# Shaping a minibinder for an ABM domain-containing protein

The target is an ABM domain-containing protein from Gammaproteobacteria.

Target sequence: MEQVIEMVSFKLIEGTSAQTYIAASEQSQAFVASQPGFLYRSLSHDAASDSWTDVVYWQDMEAAKKAGEQFKSHADCQPLMALIEPNSVDMRHQLIKMSSCNS

Starting binder: GVDLQALSDKELQKYMSRELAKALKKAIKELKEAGESKEEIEKELAKVLVTFIATAWMTLFKRYPNDPKKGYKEAKKLIKKFLKTFAKVAEEV

A model of the two together, with the target as the first chain:
């Protein structure tokens, strides 16, 4: 099974500092890291557009989808979702066709 | 402790906003006395805020189990109040 990149791009609700969102993202990390098939996660911010991208690498599409279903209801993920502007979310899952090893 | 489910939405907003301000001010005082950097203090304040957001979300969603749109709307209002309270208190750092 091919590995999957999950890319979620979004904006924050007005008044949310980067530090607050980073703290909420870190609170969700124990849950995300515990999910079967989790490989890697990074959170990035584009200052020009003031948009955020949460990238997660999964072992396969089934792992990504199962984690997504659990994420919606998990208590440690609620602050993160509460801070995202709901009409701003763009989510994609794509099959990884080539990658290099990195640390 | 205070039973948050016993408070009306308005009482909850007032109570939790006051408690957030108290928790933030206490954290600022203690961390400054411990010699923590401005950056470390700001990180710790953000964690306090996230805890309050989690509590608000859980409280208001339990309150409206058959009307999740209303639960979301009320939680969003409370969280926006927390963001304003946070910005005001964080000026002390």
């Amino acid at each position: 099974m091919e590995q999957v990149i999950e890319m979620v791009s979004f904006k924050l609700i007005e008044g949310t500092s980067a530090q607050t969102y980073i703290a909420a993202s870190e609170q969700s990390q124990a849950f995300v890291a515990s999910q079967p098939g989790f490989l890697y996660r990074s959170l990035s911010h584009d200052a020009a557009s003031d948009s955020w991208t949460d990238v997660v690498y999964w072992q396969d599409m089934e792992a990504a989808k199962k984690a997504g279903e659990q994420f919606k209801s998990h208590a440690d993920c609620q602050p993160l979702m509460a801070l995202i502007e709901p009409n701003s979310v763009d989510m994609r899952h794509q099959l990884i066709k080539m990658s290099s090893c990195n640390s | 402790g205070v039973d948050l489910q016993a408070l009306s939405d308005k009482e909850l907003q007032k109570y939790m906003s006051r408690e957030l301000a108290k928790a933030l001010k206490k954290a600022i005082k203690e961390l400054k006395e411990a010699g923590e950097s401005k950056e470390e203090i700001e990180k710790e304040l953000a964690k306090v805020l996230v805890t309050f957001i989690a509590t608000a979300w859980m409280t208001l969603f339990k309150r409206y189990p058959n009307d999740p749109k209303k639960g979301y709307k009320e939680a969003k209002k409370l969280i926006k109040k927390f963001l304003k309270t946070f910005a005001k208190v964080a000026e002390e750092v």

Binding was never measured here, and every structure and outcome below is a computed prediction.

## The middle of helix 2

Problem: Binder A54, in helix 2, rests against target P79. What happens when A54G removes its methyl group?

Solution: The design ranks higher and becomes the baseline for further changes. G54 only grazes P79, but binder M58 now meets target Q78, binder Y72 meets target P86, and binder K76 forms a salt bridge with target E85. Losing the methyl probably lets the binder settle closer.

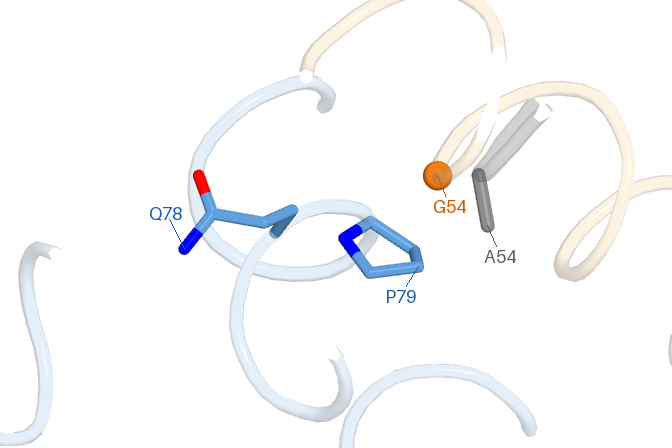
A54G beside target Q78 and P79, with the old side chain in gray, the new residue in orange and target residues in blue. These views use one predicted model apiece and draw its polar contacts as dashes; the description keeps to bonds found in a majority of the models.

Problem: Binder L49 lies against target T20, and G54 grazes target P79. How do L49H and G54W fare together?

Solution: They come out far behind in the prediction. H49 hydrogen-bonds to T20, while W54 touches P79 and bonds to the backbone of target A75. However, the contacts from binder M58, Y72 and K76 vanish. The tryptophan may prop the interface open, though H49 could share the blame.

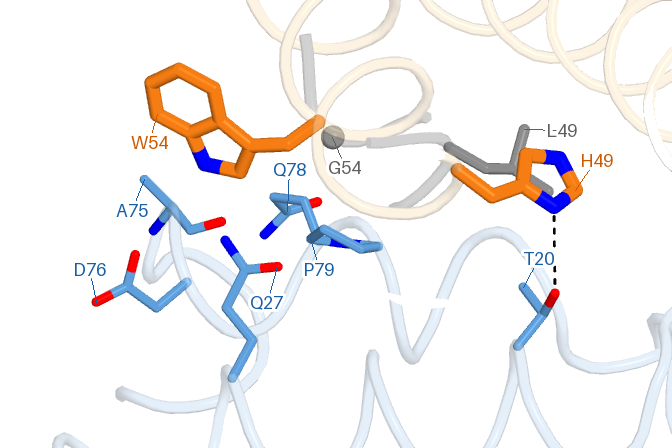
G54W and L49H among target residues including T20, A75 and P79.

Problem: Binder W57 hydrogen-bonds to target Q78 and leans on both Q78 and A82. What does W57A do?

Solution: It ranks far lower, so the baseline stands. The binder can no longer be placed reliably on the target, suggesting that this baseline depends on the large ring for its seating.

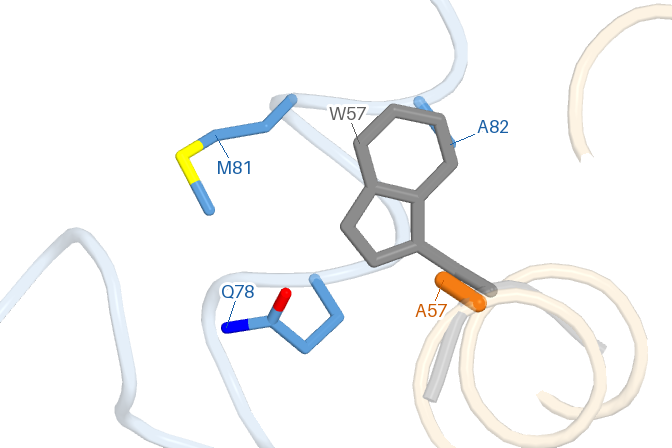
W57A laid onto the baseline's pose, near target Q78, M81 and A82.

Problem: Binder K43, earlier in helix 2, just brushes target Q19. What if K43R accompanies W57A, which removes the ring lying on target Q78 and A82?

Solution: The pair ranks far worse and is dropped. Placement is again uncertain, so exchanging one positive side chain for another apparently cannot offset the missing ring.

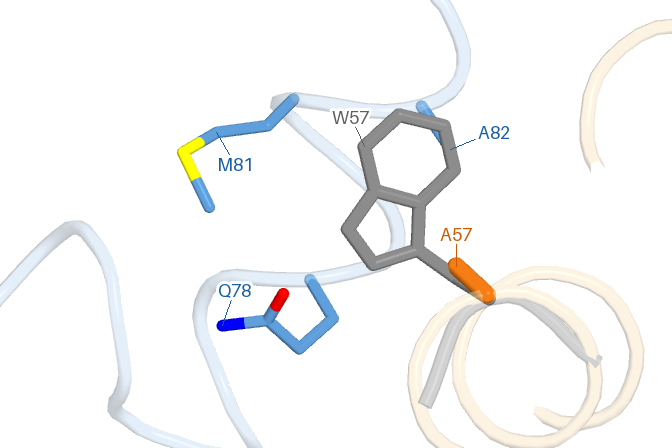
W57A from this pair, overlaid on the baseline's pose by target Q78, M81 and A82.

## Helix 3 and the target's I13 to T16 loop

Problem: Binder K80, in helix 3, has no consistent partner on the target. Does K80V matter?

Solution: Yes, the design is far inferior by the score, with no dependable binding arrangement. The contacts do not explain this, though valine's poor fit in helices may contribute.

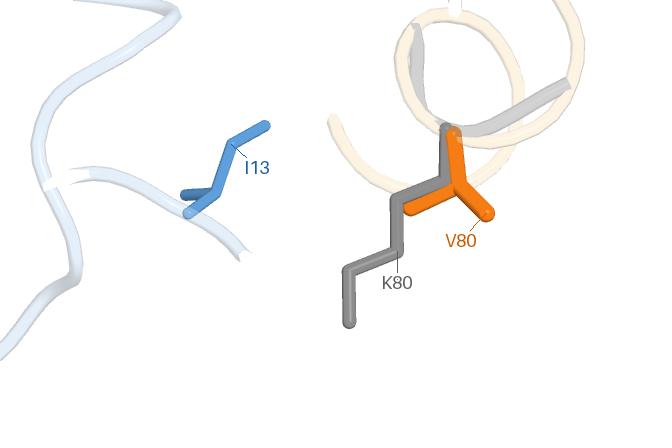
K80V superimposed on the baseline's pose, with target I13.

Problem: Binder L83 sits against target I13, G15 and T16, while binder A21, in helix 1, makes no lasting target contact. What comes of A21K with L83H?

Solution: The combination is predicted to diminish binding and is set aside. K21 finds no partner. H83 hydrogen-bonds to T16 and the G15 backbone but loses I13, hinting that polar bonds replace this hydrophobic contact poorly. The two changes' effects cannot be separated.

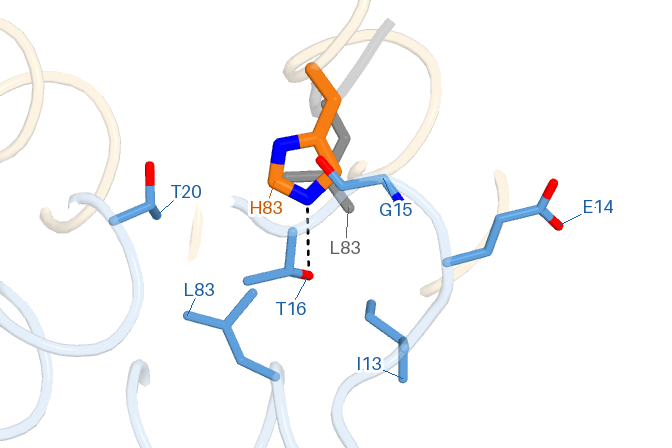
Binder L83H beside target I13, E14, G15 and T16.

## Along helix 2

Problem: Binder I53 nestles against target P79 and L83, and binder W57 covers target Q78 and A82. How does the smaller pair I53V and W57L compare?

Solution: It falls far behind the baseline, and the prediction cannot settle on a placement. Both side chains remain hydrophobic, so lost reach or altered shape at either position may be responsible.

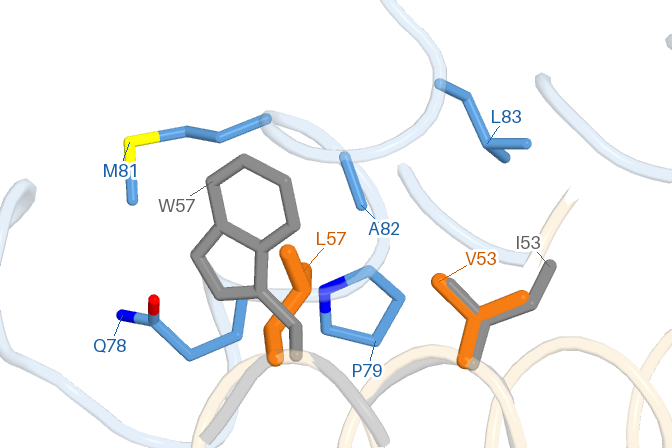
W57L and I53V laid onto the baseline's pose, facing target Q78, P79, A82 and L83.

Problem: Binder G54 makes only glancing contact with target P79. What does the hydrophobic change G54I bring?

Solution: A far lower rank. I54 touches target Q27 and P79, and binder V50 also reaches Q27, but the M58, Y72 and K76 contacts disappear again. This single change supports the idea that bulk at position 54 costs contacts elsewhere.

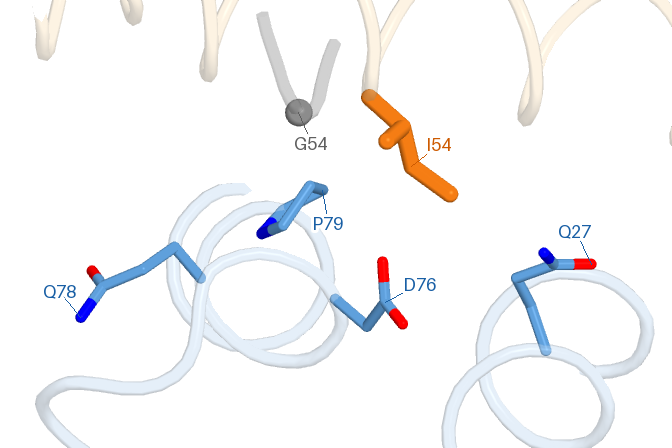
G54I with target Q27, D76, Q78 and P79.

Problem: Binder A46 touches target Q19, while G54 skims target P79. Where do A46H and G54V land?

Solution: Far below the baseline, with no trustworthy placement. Valine plausibly crowds position 54, although the larger histidine may also interfere.

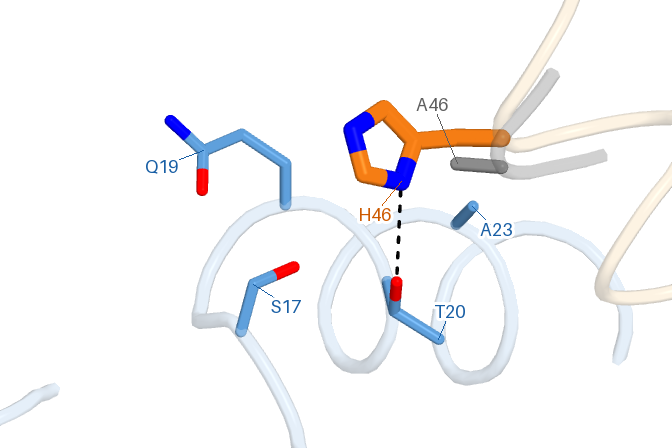
A46H near target S17, Q19, T20 and A23.

Problem: Binder F61, late in helix 2, has no regular contact with the target. What is the effect of F61R?

Solution: It is predicted to boost binding and joins the baseline. R61 has no regular target contact either, but binder K76 trades its salt bridge with target E85 for a hydrogen bond to the backbone of target I84. These contacts offer no clear explanation for the gain.

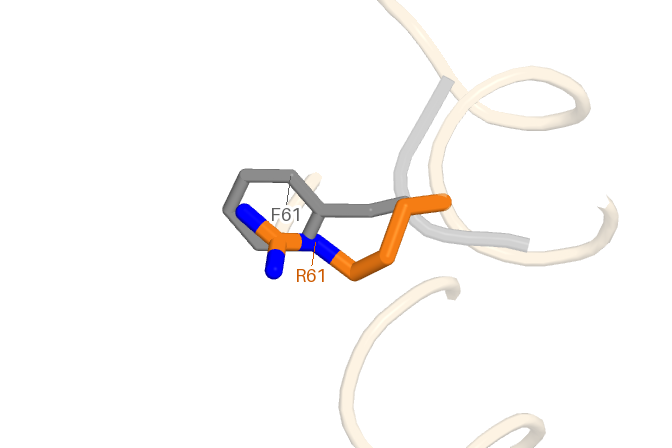
F61R, with no target residue close enough to draw.

## Helix 3 and its neighbors on helix 2

Problem: In helix 3, binder Y72 rests on target P86, and binder L83 on target I13, G15 and T16. How do Y72F and L83K perform?

Solution: They rank far worse and are not kept. F72 still meets P86. K83 hydrogen-bonds to target T16 and the E14 backbone but leaves I13. Elsewhere, binder E42 gains a backbone hydrogen bond with target Q19, and binder K76 loses its bond to target I84. As with H83, losing I13 is a plausible cause, though Y72F may contribute.

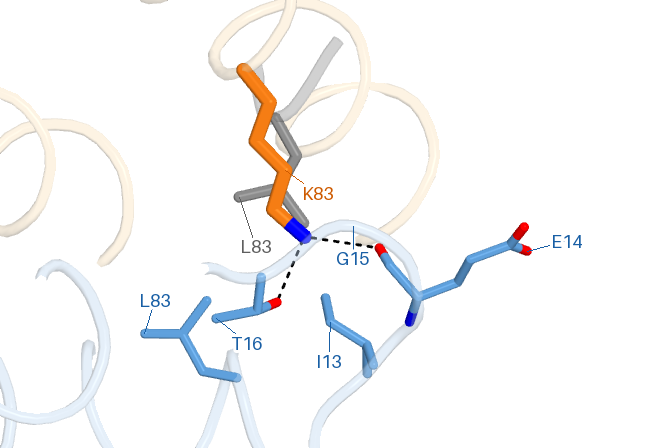
Binder L83K against target I13, E14, G15 and T16.

Problem: Near the end of helix 3, binder F86 hardly reaches target T20, and binder A90 has no stable target contact. What follows from F86H and A90K?

Solution: The design comes out ahead in the prediction, and both changes carry forward. H86 still only brushes T20, while K90 hydrogen-bonds to target Q19. Binder K76 switches from target I84 back to E85. Polar side chains may suit this polar edge, but neither change can be credited alone.

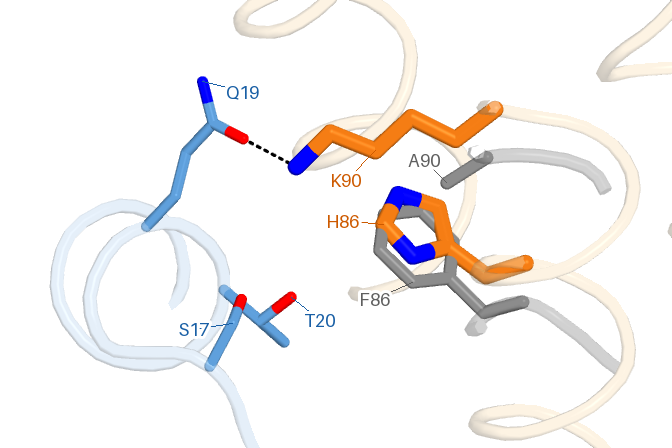
F86H and A90K near target S17, Q19 and T20.

Problem: Binder W57 still engages target Q78 and A82, whereas binder F82, in helix 3, makes no persistent target contact. What happens with W57A plus F82L?

Solution: This design is superior by the score and becomes the baseline. A57 scarcely meets target A82, and binder L82 finds no target partner, but binder I79 now lies against target I13. W57A was very costly earlier, so its effect evidently depends on context. F82L, the changes adopted since, or both may allow a fit that no longer needs the ring.

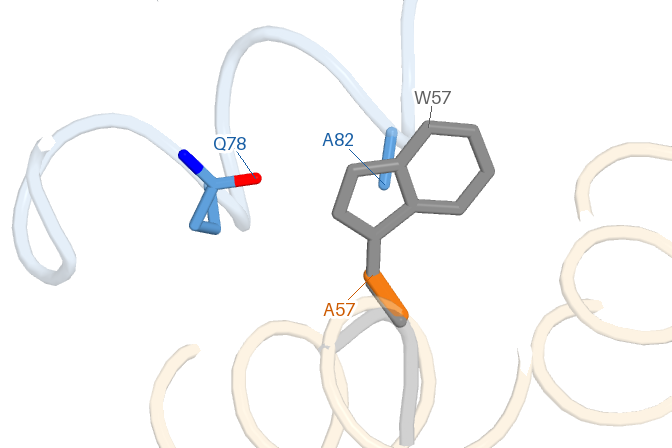
W57A opposite target Q78 and A82.

Problem: In this baseline, binder K80 forms a salt bridge with target E14. Does K80R alter the ranking?

Solution: The design ranks about level, so lysine stays. R80 keeps the salt bridge and also lies against E14, suggesting that either positive side chain serves.

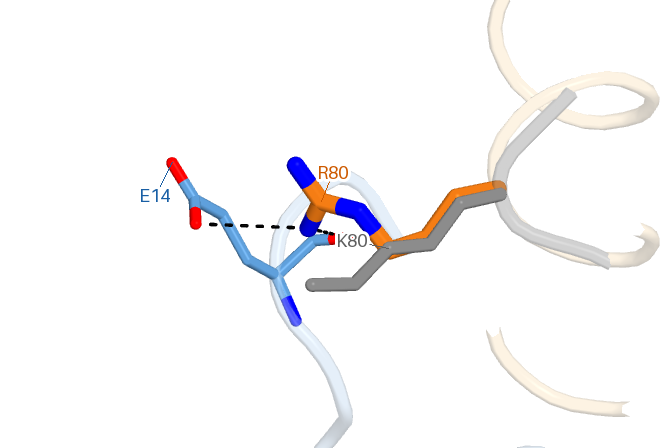
K80R next to target E14.

Problem: Binder I53, in helix 2, fits against target P79 and L83. How does this hydrophobic patch take to I53F?

Solution: The change is predicted to diminish binding sharply and is dropped. F53 keeps both partners and adds target T20, so lost contacts are not the explanation. The rigid ring may fit the space less well than isoleucine.

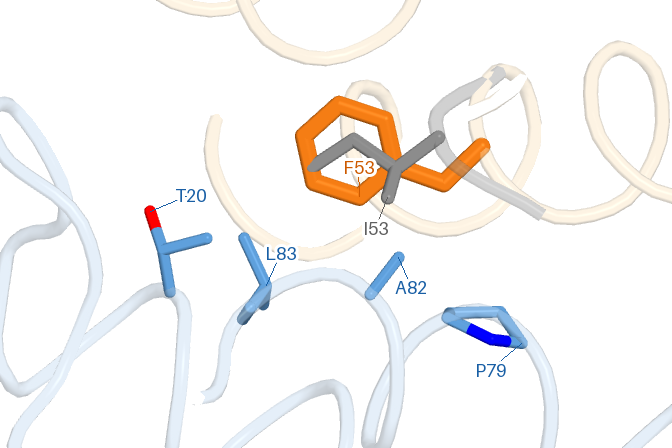
I53F among target T20, P79, A82 and L83.

Problem: Binder K76, in helix 3, touches target I13 and forms a salt bridge with target E85. What does K76F do?

Solution: It ranks lower, leaving the baseline unchanged. F76 retains I13 but cannot pair with E85. Lysine probably suits this spot because it offers both a hydrocarbon stem and a charged tip.

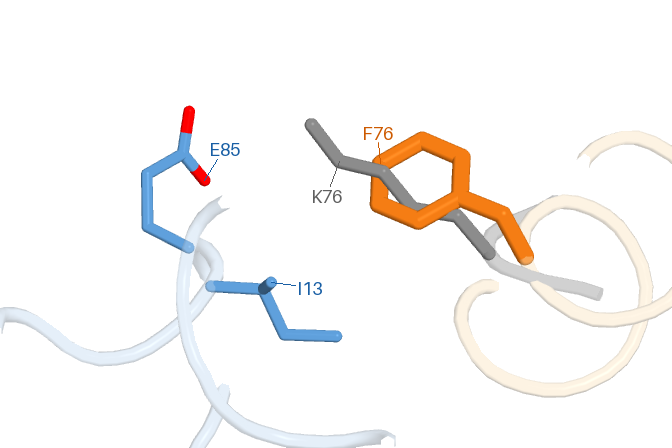
K76F with target I13 and E85.

## The whole interface

The best design carries A54G, W57A, F61R, F82L, F86H and A90K. It ranks far higher than the start, and its interface is predicted with confidence.

Final binder: GVDLQALSDKELQKYMSRELAKALKKAIKELKEAGESKEEIEKELAKVLVTFIGTAAMTLRKRYPNDPKKGYKEAKKLIKKLLKTHAKVKEEV

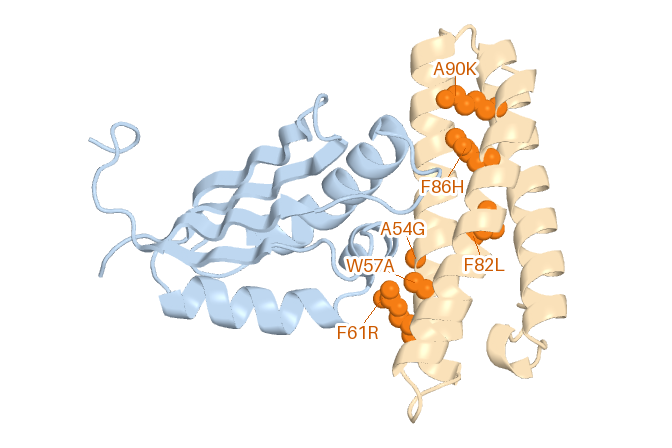
The final complex, with the target in pale blue, the binder in pale orange and side chains that differ from the start as orange spheres.

Against this target, the predictions favor a close-fitting hydrophobic face on helix 2. Binder A46 and L49 meet target Q19 and T20, respectively, and V50 covers target A23, A24, Q27 and P79. Binder I53 sits on target P79 and L83, while M58 reaches target A75 and Q78. Glycine does best of the residues tried at position 54, and isoleucine is preferred to phenylalanine at 53.

On helix 3, they favor hydrophobic contact with target I13, supplied by binder I79, L83 and K76, along with positive charges at 76 and 80 to pair with target E85 and E14. The predictions argue against removing those charges, adding bulk at 53 or 54 and, less certainly, making binder position 83 polar. They support giving up W57 only alongside the final design's other changes.